Student: A charged aspartate stands out among the greasy residues of this site on 4-aminobutyrate aminotransferase from Legionella cherrii. The binder is a nanobody, numbered sequentially along its chain.

Target: MKHVSTLSKVLHTKLSGFKEKYEIVGDFRGLGVMQAIELVEDKTTKEPNKAAADRLTRFCLEHGLVVLSCGGYGNVIRLLMPLSTDVNDLEIGLSIIEKGLKTL

Starting binder: QVQLQESGGGLVQAGGSLRLSCTVSGRTGSNYLMGWFRQAAGKGREFVAAMIWNGDNTYHTDSVKGRFTISKDSAKNTMYLQMNSLKPEDTAVYYCAHLDISRGFVRVEKYLNWGQGTQVTVSS

The two are predicted to dock like this:
Amino acid sequence: MKHVSTLSKVLHTKLSGFKEKYEIVGDFRGLGVMQAIELVEDKTTKEPNKAAADRLTRFCLEHGLVVLSCGGYGNVIRLLMPLSTDVNDLEIGLSIIEKGLKTL
Amino acid sequence: QVQLQESGGGLVQAGGSLRLSCTVSGRTGSNYLMGWFRQAAGKGREFVAAMIWNGDNTYHTDSVKGRFTISKDSAKNTMYLQMNSLKPEDTAVYYCAHLDISRGFVRVEKYLNWGQGTQVTVSS
Repeated sequence: MKHVSTLSKVLHTKLSGFKEKYEIVGDFRGLGVMQAIELVEDKTTKEPNKAAADRLTRFCLEHGLVVLSCGGYGNVIRLLMPLSTDVNDLEIGLSIIEKGLKTL
Repeated sequence: QVQLQESGGGLVQAGGSLRLSCTVSGRTGSNYLMGWFRQAAGKGREFVAAMIWNGDNTYHTDSVKGRFTISKDSAKNTMYLQMNSLKPEDTAVYYCAHLDISRGFVRVEKYLNWGQGTQVTVSS
């Protein structure tokens, strides 16, 4: 599945960058196109940051992207997309997420 | 496909209250977001509030937080927007929206289903 592999590669590259650039991104995890971002107060302790997840989810919705929060502390953002997702739409969506991360 | 029917709009004085309703029918999907958007004259549609139908998550834009409350009655397949402390700037056509979110990364403009809209007018 060349298209799914392309989506997965773009996603892994971008999420790795987010983890490196933003203190509030404590980790990312998943399999292929099924990924999640964990938002934290502190990368070392990984104290959950529900407020950041709430703000990010709202920012994304206001900018035309639906992302869902989950996890026992409400600090995890799930990135589950249709396998038919256009690569350009994925890149636009990840750009919206990054813009939101910059405001946190 | 999905049918959305809004009701409850009208004319109200500033400080007053209205409750909007949206009845949902058809092929909604197993996991979906329901939302309210509004469009003031000469402007684009803007997000007001949303909820995940089979969950506890609700979202409100800052300008309505504390004044508007989104809720549902699952038995009636109806979503509500309780609007309190209304201001003239809340005047708009309010649209009910449905989005299949079986996946959690969805561009809104590609996948939203819209109702016909209901007019809310807040006079000073």

Tutor: Every structure and binding effect here is a prediction, not an experimental finding.

Student: I'm tempted to drop N57->G. Would I miss a better binder?

Tutor: No, predicted binding is about the same. In CDR2, N57 only grazes target S69, and glycine makes no lasting contact, so there seems little to lose. The start remains the running best.

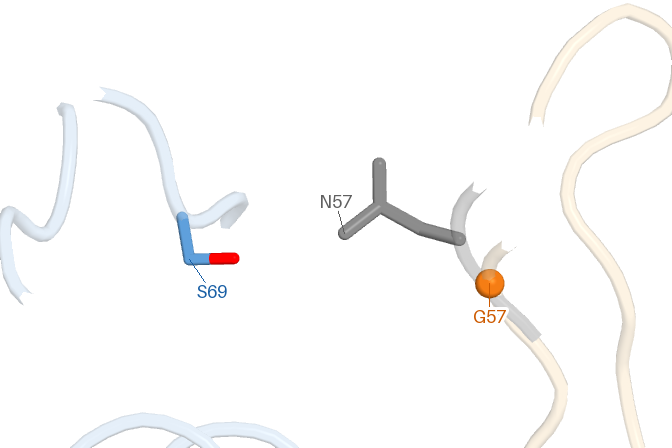
N57->G near target S69, with the old side chain gray, the new one orange and target residues blue. Only one of the repeated predictions is pictured each time, with dashes for its possible hydrogen bonds; only those that persist from model to model count as bonds in the text.

Student: True or false: R103->Y would cost some binding.

Tutor: False; the predicted gain is large, making this the running best. Both side chains lie against target L80, M81 and P82, but an aromatic ring probably suits that nonpolar loop better than a charge. Elsewhere in CDR3, V106 gains packing on target V66 and P82, and Y111 on P82.

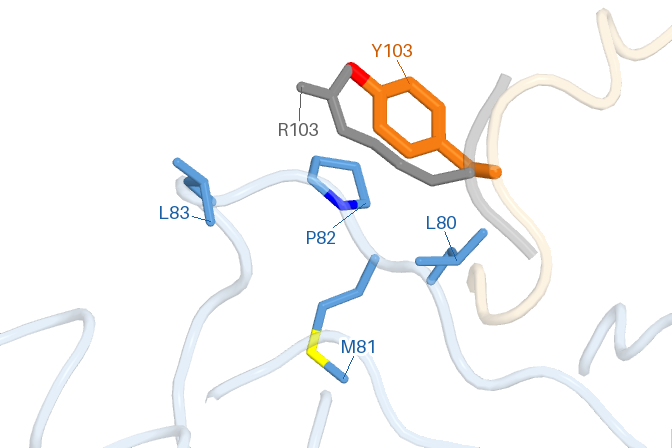
R103->Y with target L80, M81 and P82.

Student: How would you categorise F105->T: affinity-enhancing, reducing or neutral?

Tutor: Strongly reducing, as modelled. The CDR3 phenylalanine fills a hydrophobic pocket lined by target L65, L79, M81, L90, G93, L94 and I97. Threonine hydrogen-bonds to the backbone of target R78 but falls short of the pocket's helix wall, probably a poor exchange.

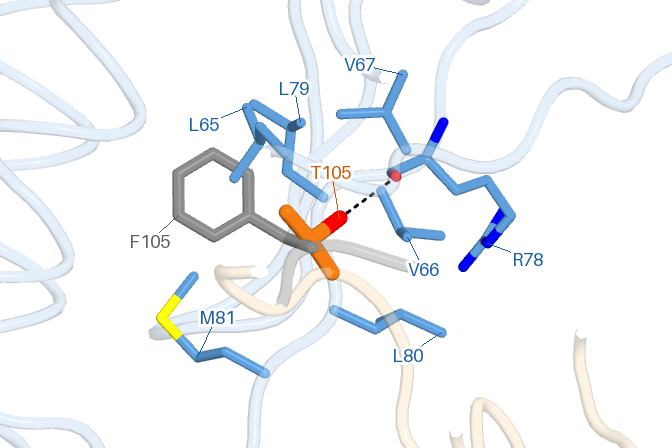
F105->T with target L65, R78, L79 and M81.

Student: Would skipping Y103->M with V108->L mean missing a better binder?

Tutor: No, predicted binding falls sharply. M103 touches the same loop as tyrosine, while L108 trades target L65 for L61 and V66. Binder V106 loses its packing, and framework T61 its hydrogen bond to target E62. Neither swap can be blamed alone.

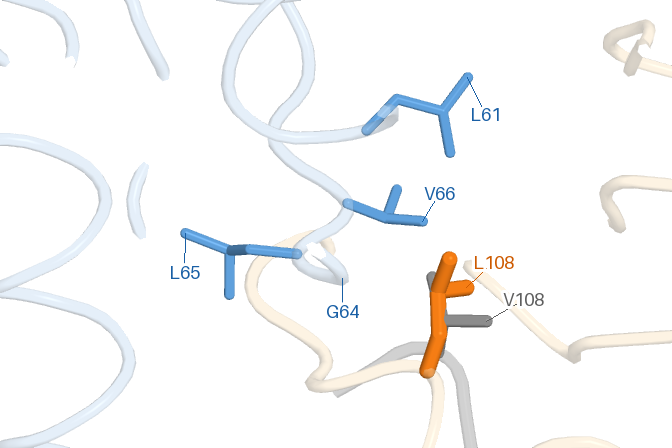
V108->L with target L61, G64, L65 and V66.

Student: True or false: V106->M weakens binding.

Tutor: True, in the prediction. The backbone hydrogen bond to target V66 survives, but the packing on V66 and P82 goes. Compact, branched valine seems to fit here better than long, flexible methionine.

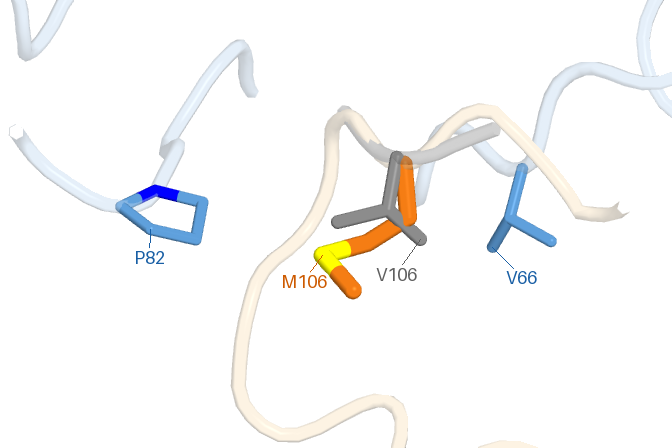
V106->M with target V66 and P82.

Student: Categorise L112->Y.

Tutor: Strongly affinity-reducing, by prediction. Tyrosine rests on target V66, which this CDR3 leucine only brushes, but binder V106 loses its packing and V108 leaves target L65. The larger ring may crowd its neighbours.

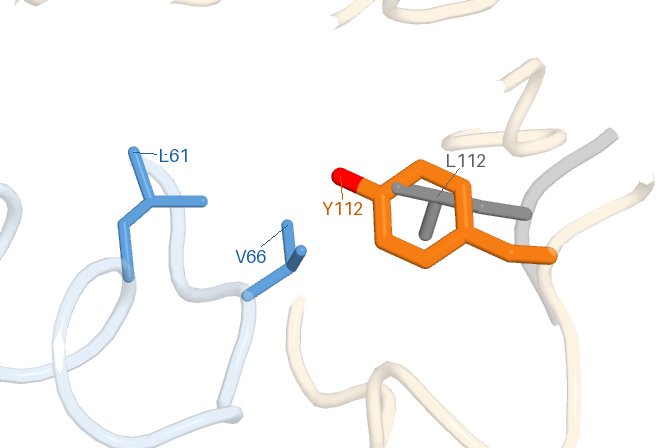
L112->Y with target L61 and V66.

Student: Can I drop R107->D without missing anything?

Tutor: Yes, it is predicted to bind far worse. R107 lies against target D89 and I92, forming a salt bridge with D89. Aspartate would plausibly repel D89, though this design has no reliable pose to inspect.

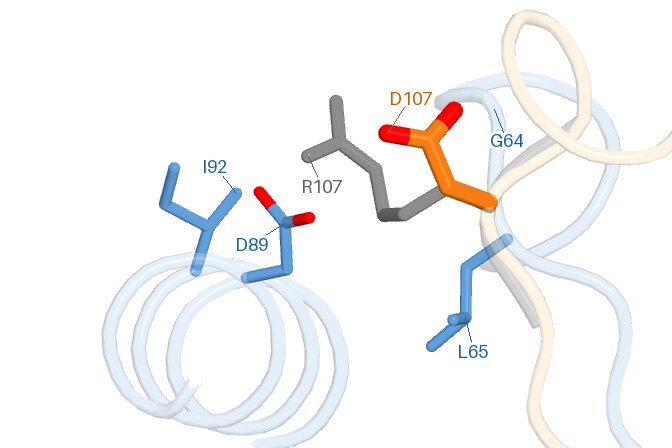
R107->D with target D89 and I92.

Student: True or false: G104->R costs binding.

Tutor: False; predicted binding improves, and R104 joins Y103 in the running best. Arginine keeps glycine's backbone bond to target L80 and adds packing on L68 and L80, probably through its long hydrocarbon stem. Binder I52 also reaches target L68, and F105 gains a backbone bond to target V66.

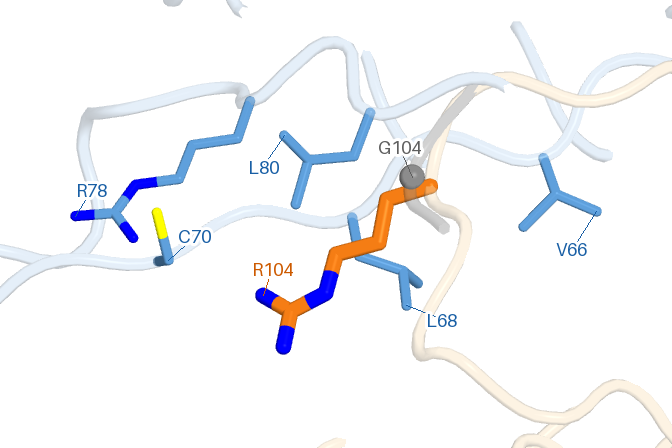
G104->R with target L68, R78 and L80.

Student: With R104 in place, how does V106->M classify?

Tutor: As strongly reducing computed affinity. Methionine again gives up valine's packing on target V66 and P82, and binder F105 loses its new backbone bond.

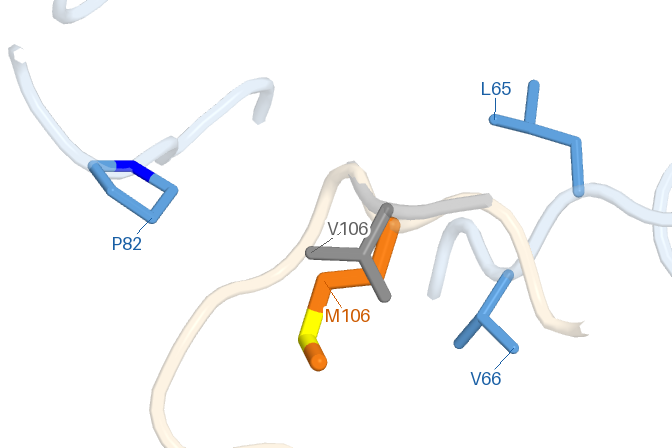
V106->M with target L65, V66 and P82.

Student: I'm inclined to discard I101->L with V106->M. Would I miss an improvement?

Tutor: No, predicted binding declines. Either residue at CDR3 position 101 touches target L68, while M106 still lacks valine's packing. Framework D62 also loses its salt bridge to target R58.

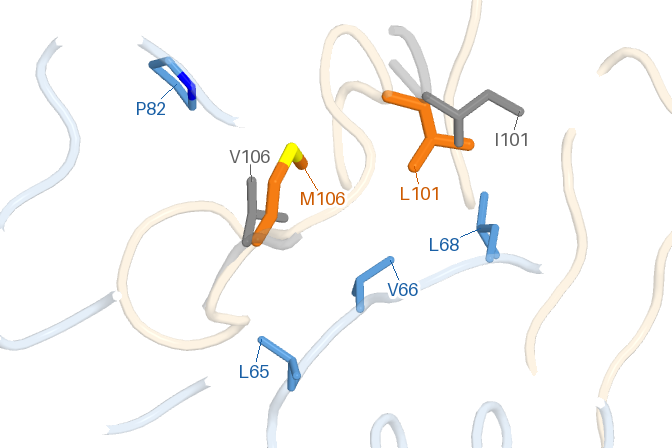
I101->L and V106->M with target V66, L68 and P82.

Student: True or false: F105->T costs binding in the current running best.

Tutor: True, the predicted loss is large. No dependable pose emerges, so an underfilled pocket is only an inference from the contacts phenylalanine makes.

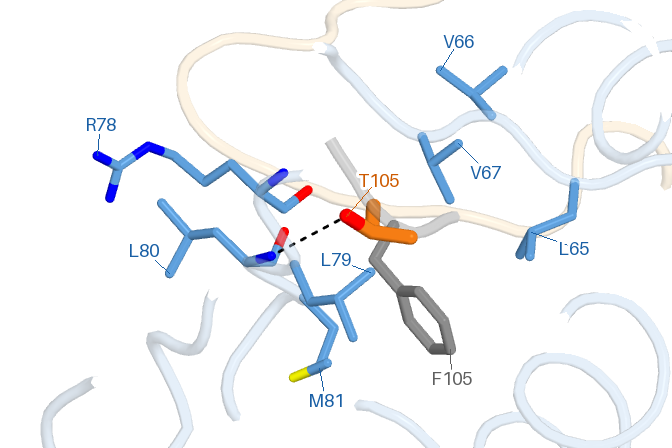
F105->T with target L65, L79, L80 and M81.

Student: Categorise R107->L.

Tutor: Affinity-enhancing, as modelled, and it enters the running best. Leucine keeps the packing on target D89 and I92 without the salt bridge. Taken with the aspartate result, this suggests that nonpolar coverage matters more here than pairing charges.

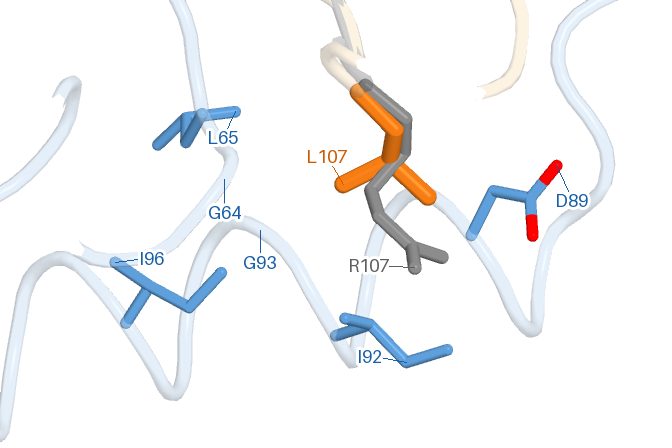
R107->L with target D89, I92 and I96.

Student: Would dropping the design with L33->F, F105->T and V108->L lose me a better binder?

Tutor: Yes, keep it; predicted binding improves, and all three swaps enter the running best. The pose shifts. In CDR1, F33 settles on target L61 and V66, whereas leucine only skims V66 and L68. T105 sits outside the pocket, against target L68 and L80, hydrogen-bonding to the backbones of R78 and L80. Binder V106 now meets pocket residues L65 and L79, and position 108 moves from target G64 and L65 to D89 and I92.

CDR3 appears to slide by one residue, letting valine take over part of phenylalanine's job. That could explain why threonine is now tolerated, but no single swap can take the credit.

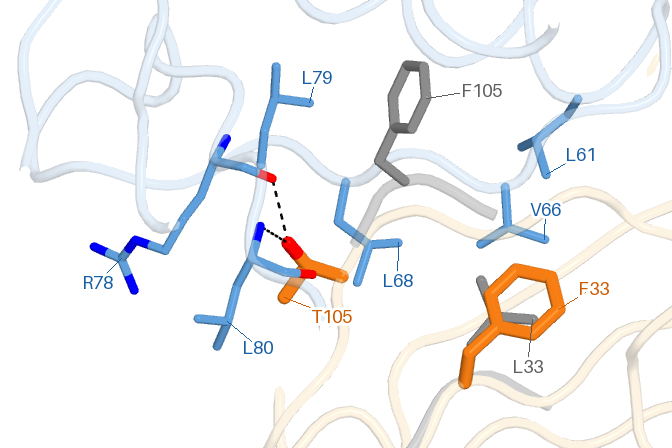
F105->T and L33->F with target L61, V66, R78 and L80, the old binder laid onto the new pose.

Student: True or false: Y59->W sacrifices binding.

Tutor: False; predicted binding is about level, and the running best stands. Either ring at this CDR2 position covers target T57 and L61. Binder T105 gains a backbone bond to target L68, without evident benefit.

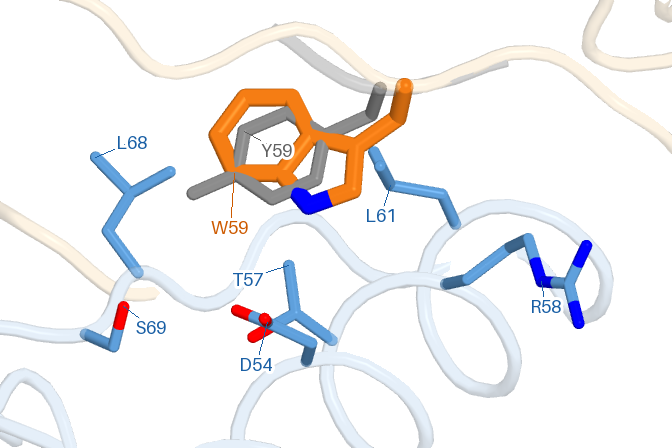
Y59->W with target T57 and L61.

Student: Categorise F33->Q with L107->F.

Tutor: Strongly affinity-reducing, by prediction. In the running best, F33 covers target L61 and V66, and L107 pairs its backbone with V66. Losing nonpolar cover or adding bulk might hurt, but the new pose is too uncertain to say.

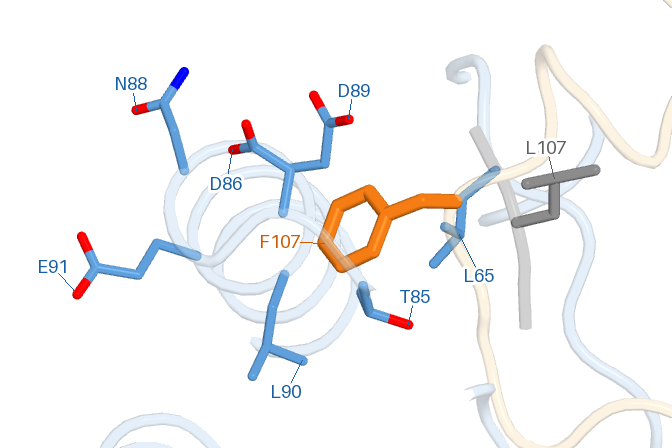
L107->F laid onto the earlier design's pose, with target L65, D89 and L90.

Student: Would I miss a better binder by leaving out L108->Q?

Tutor: No, expected binding is far weaker. Leucine presses against target D89 and I92, while polar glutamine hardly engages them. Binder V106 also loses contact with target L65 and M81, and a salt bridge from binder K110 to D89 apparently cannot compensate.

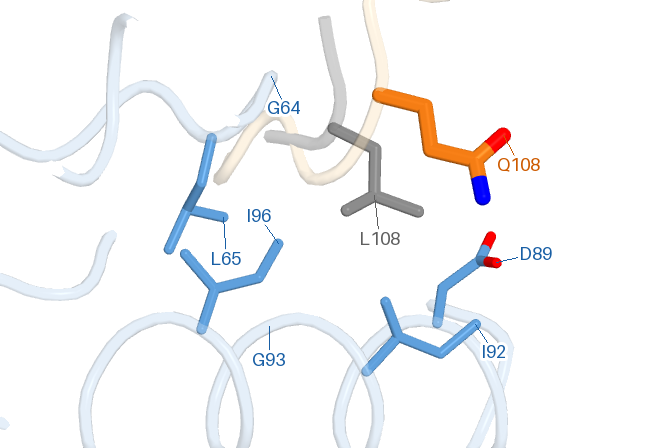
L108->Q with target G64, D89 and I92.

Student: True or false: L108->R costs binding.

Tutor: True, a great deal in the prediction. Yet arginine keeps the packing on target D89 and I92, and both it and binder K110 form salt bridges with D89. Meanwhile binder E109 loses its packing on target L65, and binder D62 nears the like-charged target E62. These contacts don't fully explain the drop, but both swaps suggest that position 108 prefers a nonpolar side chain.

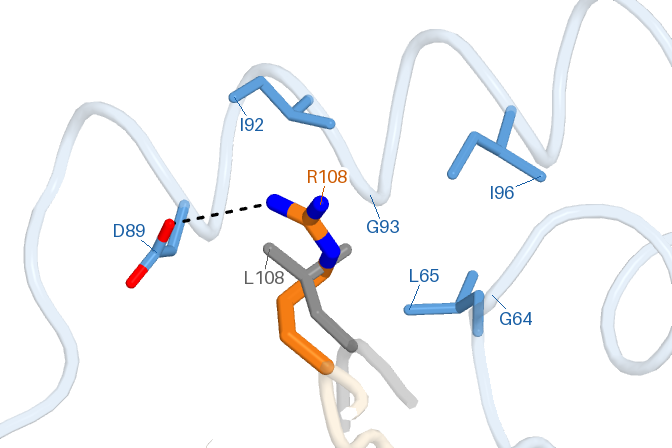
L108->R with target L65, D89 and I92.

Student: Categorise R104->A with E109->V.

Tutor: Predicted to enhance affinity, so both join the running best. Alanine largely gives up arginine's contact with target P82. V109 loses glutamate's contact with target L61 but keeps G64 and L65, including the backbone bond to G64. Binder T105 and V106 gain backbone bonds to target L68 and L80 respectively, and L108 reaches target L65. Shedding charge may help the loop settle, though the swaps' effects can't be separated.

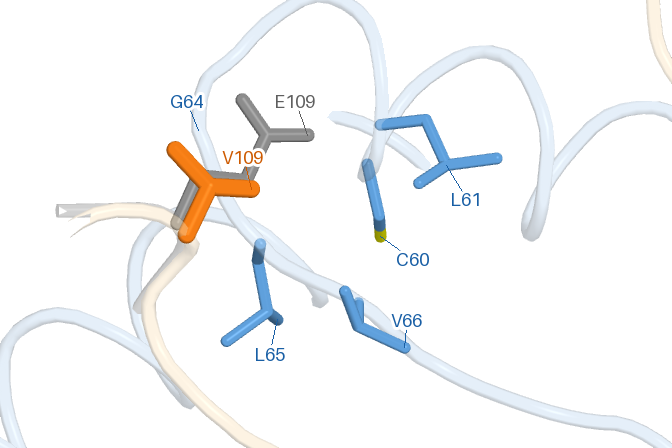
E109->V with target L61, G64 and L65.

Student: I'm tempted to drop Y59->A. Would I miss a better binder?

Tutor: No, computed binding is about the same, so tyrosine stays. Alanine loses the ring's contacts with target T57 and L61. Since tryptophan also changes little, that packing probably contributes little.

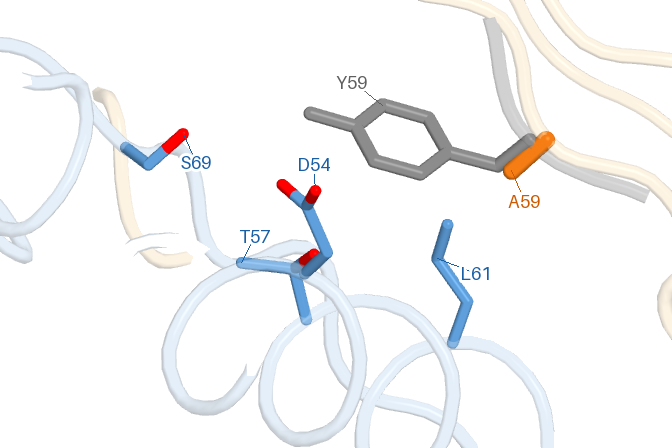
Y59->A with target T57 and L61.

Student: Which design comes out best overall?

Tutor: The one carrying L33->F, R103->Y, G104->A, F105->T, R107->L, V108->L and E109->V. It is predicted to bind far better than the start, with a confidently modelled interface.

Final binder: QVQLQESGGGLVQAGGSLRLSCTVSGRTGSNYFMGWFRQAAGKGREFVAAMIWNGDNTYHTDSVKGRFTISKDSAKNTMYLQMNSLKPEDTAVYYCAHLDISYATVLLVKYLNWGQGTQVTVSS

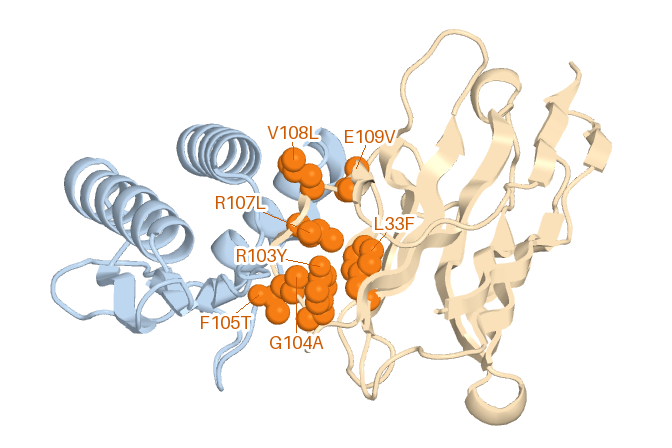
The final complex, target pale blue and binder pale orange, with side chains that differ from the start as orange spheres.

Student: So what does this target want from a binder?

Tutor: The predictions favor a largely nonpolar CDR3 that pairs its backbone with the target's: T105 with target L68 and L80, V106 with L80, L107 with V66, and V109 with G64. For side chains, they favor an aromatic at 103 against target P82, a hydrophobic residue in the pocket by target L65, L79 and M81, and leucine over target D89 and I92. In the original pose, F105 and L107 do those last two jobs. In the shifted pose, V106 and L108 do, with T105 bonding to target backbone and F33 covering target L61 and V66. Binder positions 57 and 59 tolerate the swaps tried.

In the original pose, the predictions disfavor methionine at 106, aspartate at 107, tyrosine at 112 and F105->T alone. In the shifted pose, they disfavor F33->Q paired with L107->F, and glutamine or arginine at 108, even when a salt bridge to target D89 comes with it.